A tyrosine near the start of a helix marks one flank of this site on versicolorin reductase. Beside it lie a strand open to backbone pairing and, beyond that, a hydrophobic patch.

Target: MSANTLSLAGKTALVTGSGRETGNGAAIARALARNSASVAIHYVSEGFKARAEKVAIDINKEFGTKTTVVQGGVENYDTAKNMVEQILKAFSVDHMAISRGSDRD

Starting binder, an 80-residue minibinder: PPPIQLNIAGPNEIIVNNPNPGPGLPEFPPEEIERMLRKMLREYLEKAKTMKPFSEDDLIKVLAKAMKQWKAMRKALLAQ

This is the structural model for those sequences.
């Protein structure tokens, strides 16, 4: 009998400050991915890009869920817009595309 | 303050703030992370059942606010 199975299938999560493989952020990202979420690994400094990419790759390899990295360090609207666009491009999820309307099918 | 903060950004989108993102700060056992996340995620999933989709503009605003919260918490922790 299935009981308290937690599933995040179809959900997308961004985890702030998760680009260091031994940090709490990466552990949070793994826990979300273990529950079937697509996870964006966030980093600030360009020097963390390779490490963040390794975190994302390892999580995808371990759990089979979609992962990406997203860079952003400034807490204004324009940076947040750029981060959203990075995530949408990487995941190409249909539910994100529904707002375009005018589907003829 | 709680060690993990969840910001709901839509019925299918969440932003999880990690207030201790750096080395040399206390880390949490993986099982405690899972326990805290599971509680917060159950509450989110219940709310998401009746939640209307966010516009892209609203999603961007939620993310900007979550980033502000995250940077403020990180700055406070580094100042200790």

Every structure here is computed, and every effect comes from comparing predicted interfaces rather than from measurement.

The binder's second strand pairs with target T12 to T16. Its first helix covers target L6, L8, I28 and L32, and its second runs past the tyrosine, Y77. Swaps always refer to the binder, and the starting design is our first lead.

## Variant 1

With I14P and F28M, the binder is predicted to bind far less tightly. Proline has no amide hydrogen to donate, and binder position 14 loses its backbone pairing with target T12, keeping that with L14. M28 gains a backbone hydrogen bond to target N24. I suspect the broken pairing, though neither swap is isolated.

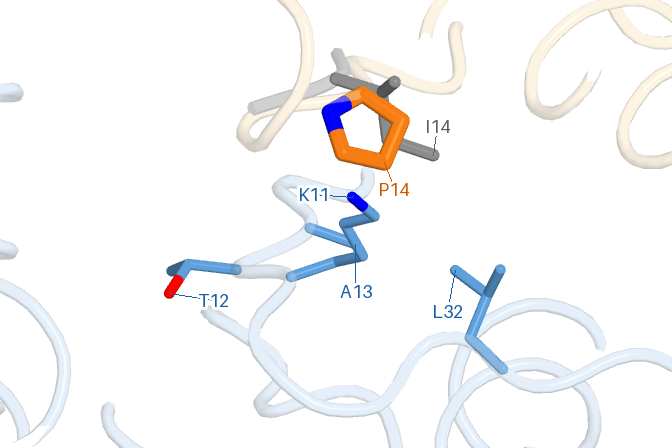
I14P beside target K11, T12, A13 and L32, with the old side chain gray, the new one orange and target residues blue. Only one of the repeated predictions is pictured each time, with dashes for its possible hydrogen bonds; the discussion ignores those that don't recur across predictions.

## Variant 2

So, P26W with L41A versus the current lead: predicted binding is about the same. The small alanine loses target L32 but still reaches L6 and L8, while W26 adds a backbone hydrogen bond to target N24. Both changes could be minor, or they could cancel.

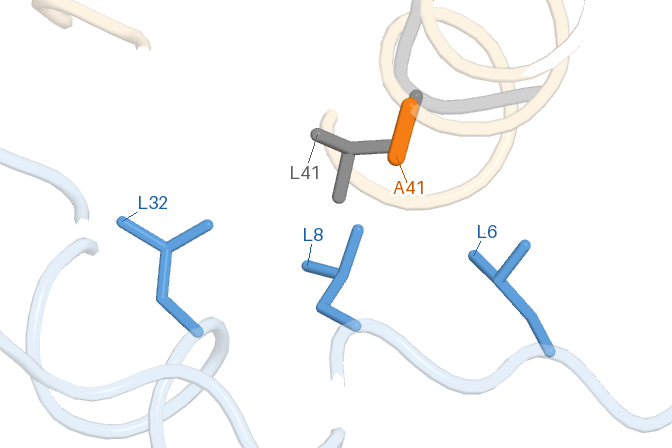
L41A with target L6, L8 and L32.

## Variant 3

The swaps are P23Y and E27V, and the modelled hold is neither tighter nor looser. Y23 gives up the proline's contact with target R20, while V27 settles against target N24, which the glutamate only grazed.

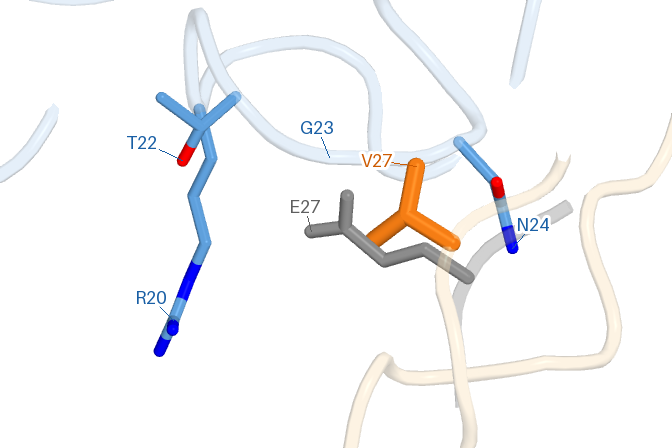
E27V near target R20, T22, G23 and N24.

## Variant 4

Checked in silico, F54L with I60V looks like a wash. Neither residue at binder position 54 engages the target steadily. Valine, one carbon shorter than isoleucine, still meets target Y77, A80, K81 and V84.

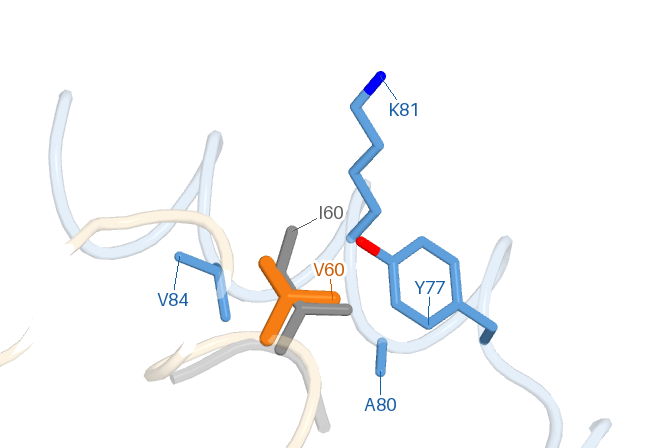
I60V against target Y77, A80, K81 and V84.

## Variant 5

The predicted affinity of G22A with L37Y comes out behind the current lead's. A22 loses glycine's backbone hydrogen bond to target R20, and Y37 keeps target L32 but loses I28. Binder L41 and L45 also shed contacts, so the bulky ring may be unseating the first helix.

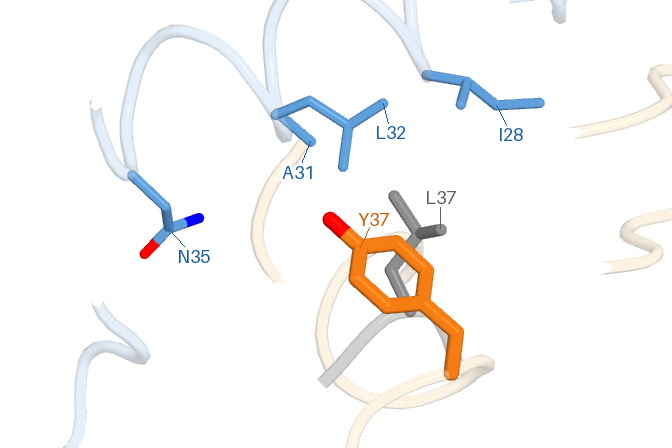
L37Y among target I28, A31, L32 and N35.

## Variant 6

With Y44V and K61F, the model has the binder holding about as tightly. Binder Y44 only brushed target K11, and valine makes no steady contact. F61 drops the lysine's contact with target Y77, which seems dispensable.

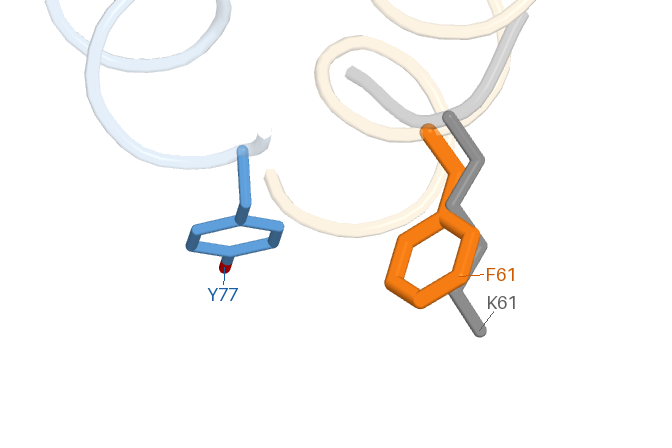
K61F and target Y77.

## Variant 7

Set D57W with I60K against the current lead, and the two are predicted to bind about the same. W57 loses the aspartate's hydrogen bond to target Y77, and K60 retains only Y77 from the isoleucine's patch. The pose shifts, however, and new contacts with target N24 and L88 may compensate.

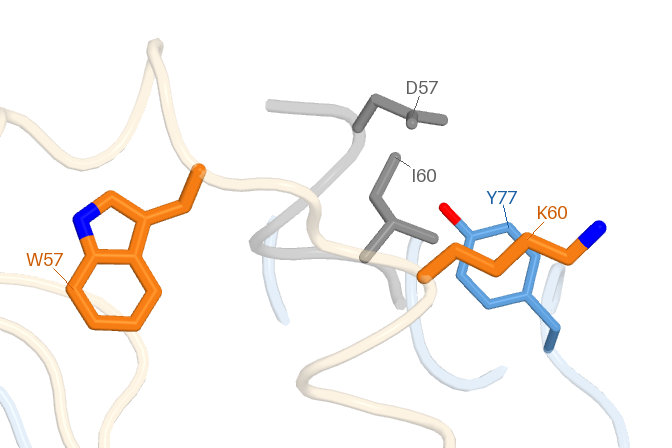
I60K and D57W near target Y77, with the old binder laid onto the new pose.

## Variant 8

Next come N12Y and A64K, which leave the computed grip essentially unchanged. Y12 trades the asparagine's hydrogen bond to target K11 for contact with H95, keeping the backbone pairing with T12. K64 reaches target E75 and N76, which alanine scarcely met, without evident net gain.

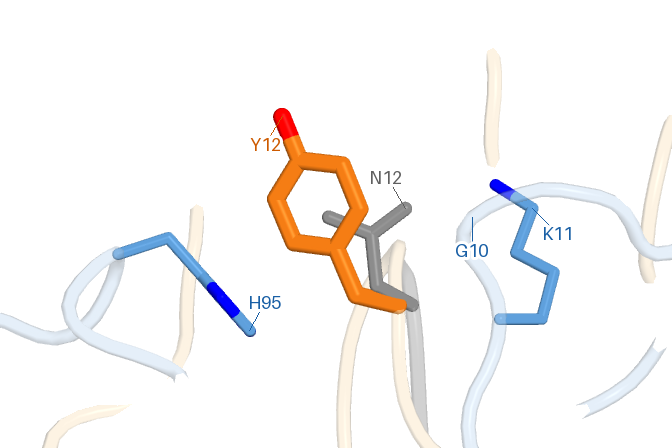
N12Y with target G10, K11 and H95.

## Variant 9

In silico, I14K with L59M looks like a downgrade. K14 preserves the backbone pairing and the contact with target A13, while M59 moves from target V84 to L88. The contacts don't settle the cause, though a charge beside target A13 could be costly.

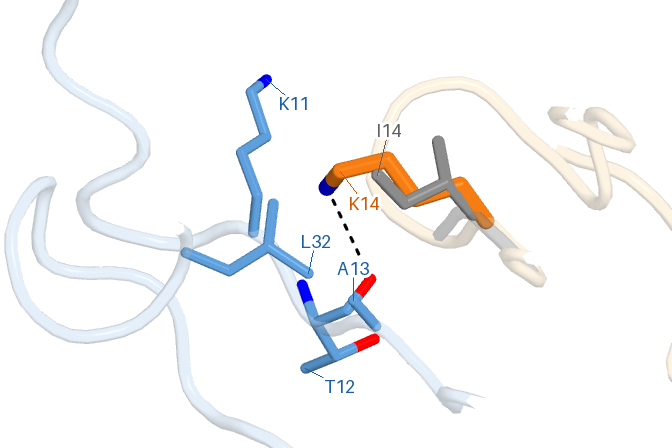
I14K beside target K11, T12, A13 and L32.

## Variant 10

For L59R with L63V, predicted affinity comes out ahead, and this becomes the current lead. R59 lacks the leucine's steady contact with target V84. V63 picks up V84, keeps A80 and M83, and releases target L14. The smaller side chain may seat the helix better, but the arginine could equally be responsible.

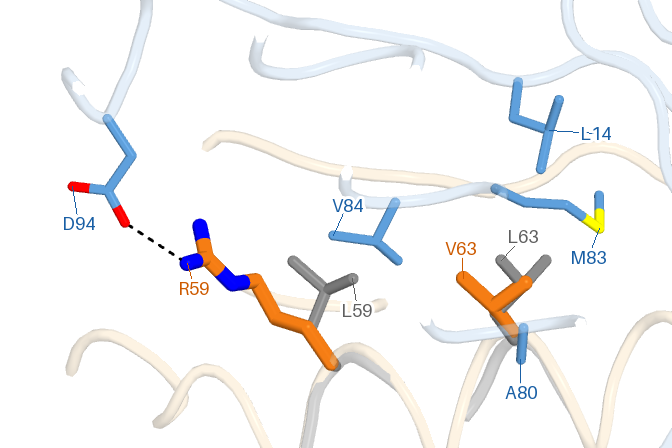
L63V and L59R with target L14, A80, M83, V84 and D94.

## Variant 11

With L37I and L45E, predicted binding weakens. I37 contacts target L32 instead of I28. E45 largely withdraws from target L6 and L8, hydrophobic neighbours ill suited to a carboxylate. Either could hurt, though losing target I28 echoes L37Y.

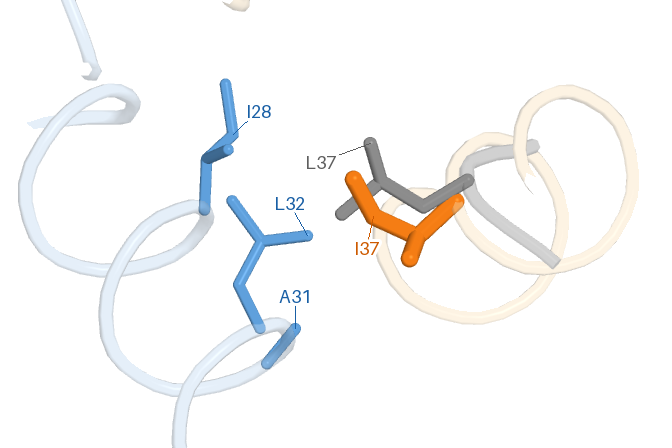
L37I among target I28, A31 and L32.

## Variant 12

So how does E27A with R42K compare with the current lead? They bind alike in the model. Before and after, binder position 27 only skims the target around T22 and N24, and position 42 only skims L6.

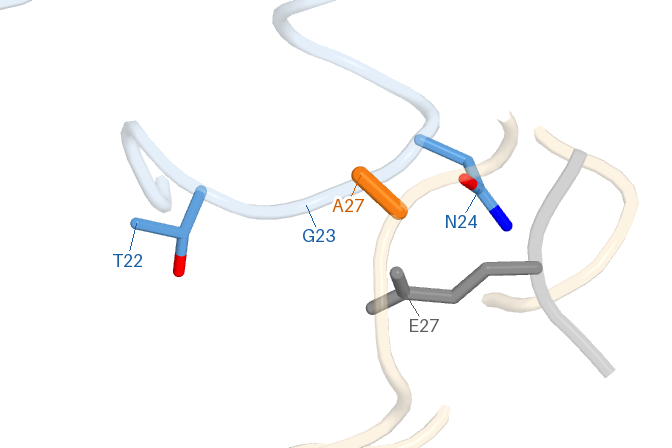
E27A near target T22, G23 and N24, with the old binder laid onto the new pose.

## Variant 13

Here the swaps are I15M and R38N, and the expected hold stays about level. M15 still rests on target L14, and N38 on target L6, so that contact apparently needs no positive charge.

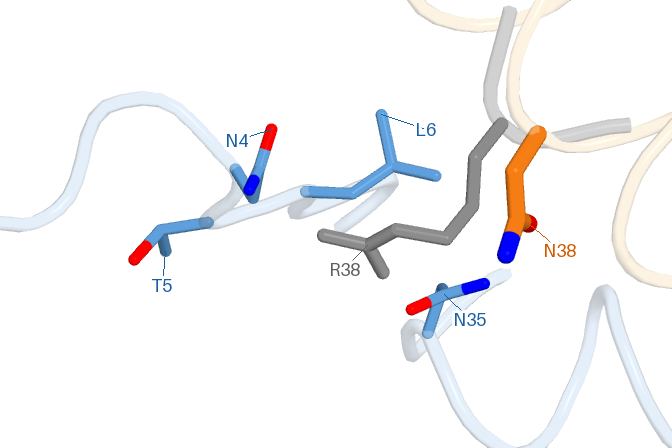
R38N with target N4, T5, L6 and N35.

## Variant 14

Run through the model, R42K with L45V looks like a draw. K42 stays peripheral, and V45 only grazes target L6 and L8. Loosening that contact thus seems affordable, which points to the glutamate's charge or L37I as the trouble in variant 11.

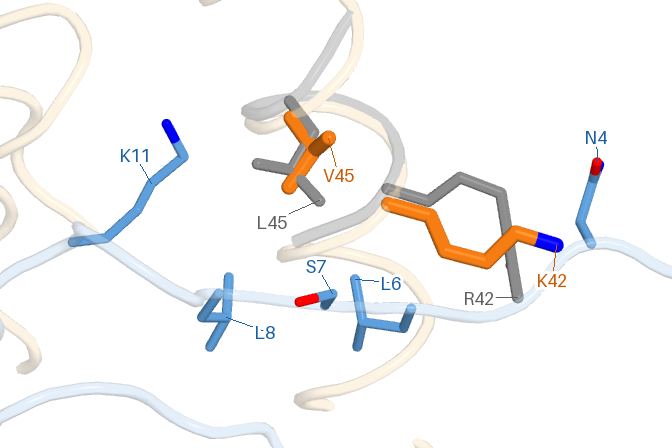
L45V and R42K near target N4, L6, S7, L8 and K11.

## Variant 15

The computed affinity of I15V with A64D comes out about even. V15 keeps target L14, and D64 meets target N76. Binder M67 and K68 lose contact with target E75 while the helix gains V74, perhaps an even trade.

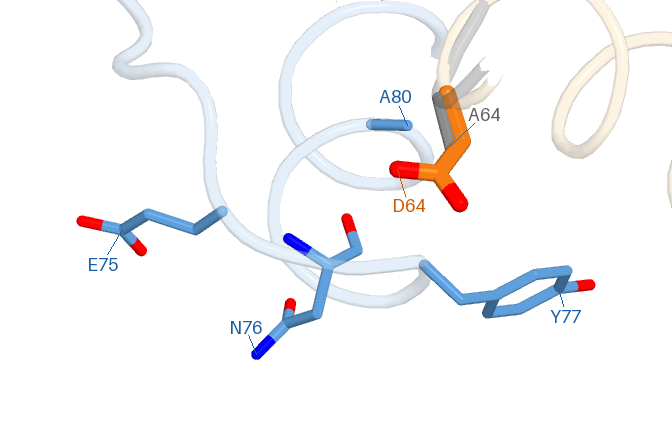
A64D beside target E75, N76, Y77 and A80.

## Variant 16

With R42E and K68R, the binder should, by the model, bind about as tightly. Position 42 remains marginal despite the charge reversal. R68 keeps the lysine's contact with target E75 and adds a hydrogen bond to its backbone, with no clear net benefit.

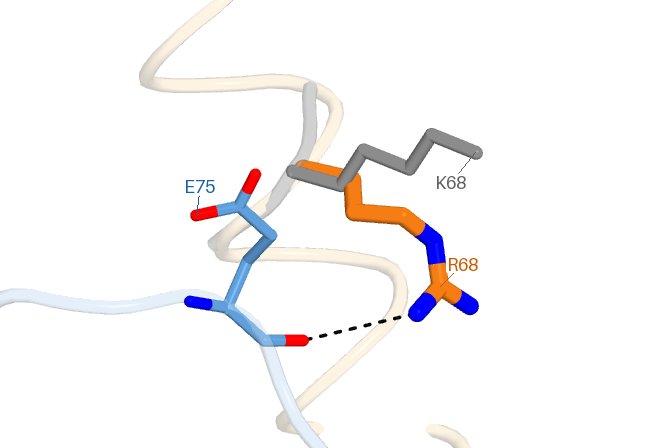
R68 from the K68R swap against target E75.

## Variant 17

Put E13M with F28Y against the current lead, and the variant is predicted to bind tighter, so it takes over. M13 lies against target T12, which glutamate hardly reached, and Y28 gains a backbone hydrogen bond to target N24. M28 made that bond too, so it needs no tyrosine hydroxyl. Neither swap can take sole credit.

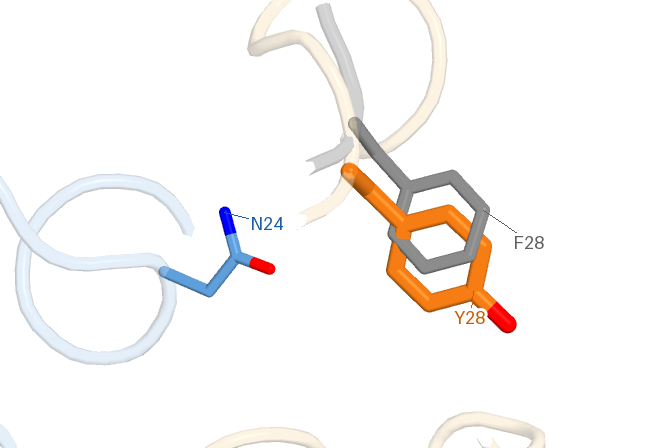
F28Y and target N24.

## Variant 18

The swaps are D57G and R59Y, and the predicted hold is looser. G57 loses the hydrogen bond and side-chain contact with target Y77. Y59 gains target V84, M96 and I98, plus a hydrogen bond to the M96 backbone, yet these bring no net gain. Since W57 also lost Y77 without an overall penalty, I suspect glycine's poor helix propensity or crowding by the new ring.

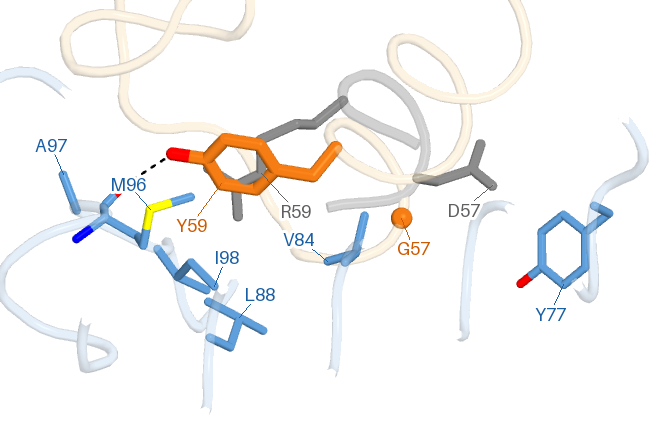
R59Y and D57G with target Y77, V84, L88, M96, A97 and I98.

## What the target wants

The best design is variant 17, carrying E13M, F28Y, L59R and L63V. Its modelled interface is confident, and it is predicted to bind far better than the start.

Final binder: PPPIQLNIAGPNMIIVNNPNPGPGLPEYPPEEIERMLRKMLREYLEKAKTMKPFSEDDRIKVVAKAMKQWKAMRKALLAQ

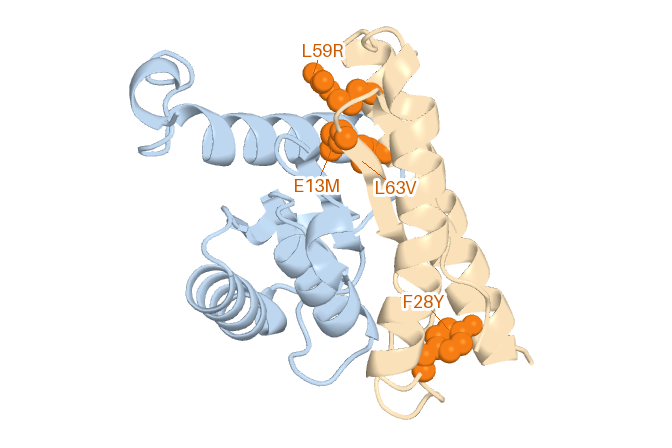
The final complex, target pale blue and binder pale orange, with side chains that differ from the start as orange spheres.

The predictions favor an unbroken strand through binder positions 12 to 16, paired with target T12 to T16, with isoleucine at 14 and a hydrophobic residue at 15. On the first helix they favor leucine at 37 against target I28, with nonpolar residues at 41 and 45 over target L6 and L8.

On the second helix, they favor compact aliphatic residues at 60 and 63 against target A80 and V84. R59 with V63, and M13 with Y28, are supported only as pairs. Binder W70 hydrogen-bonds to target T16, while binder E34 and K71 form salt bridges with target R34 and E75, though none of the three was varied.

Binder positions 27, 42 and 64 look permissive. The swaps to avoid, each seen only alongside another, are chiefly proline or lysine at 14, replacements for L37, glutamate at 45 and glycine at 57.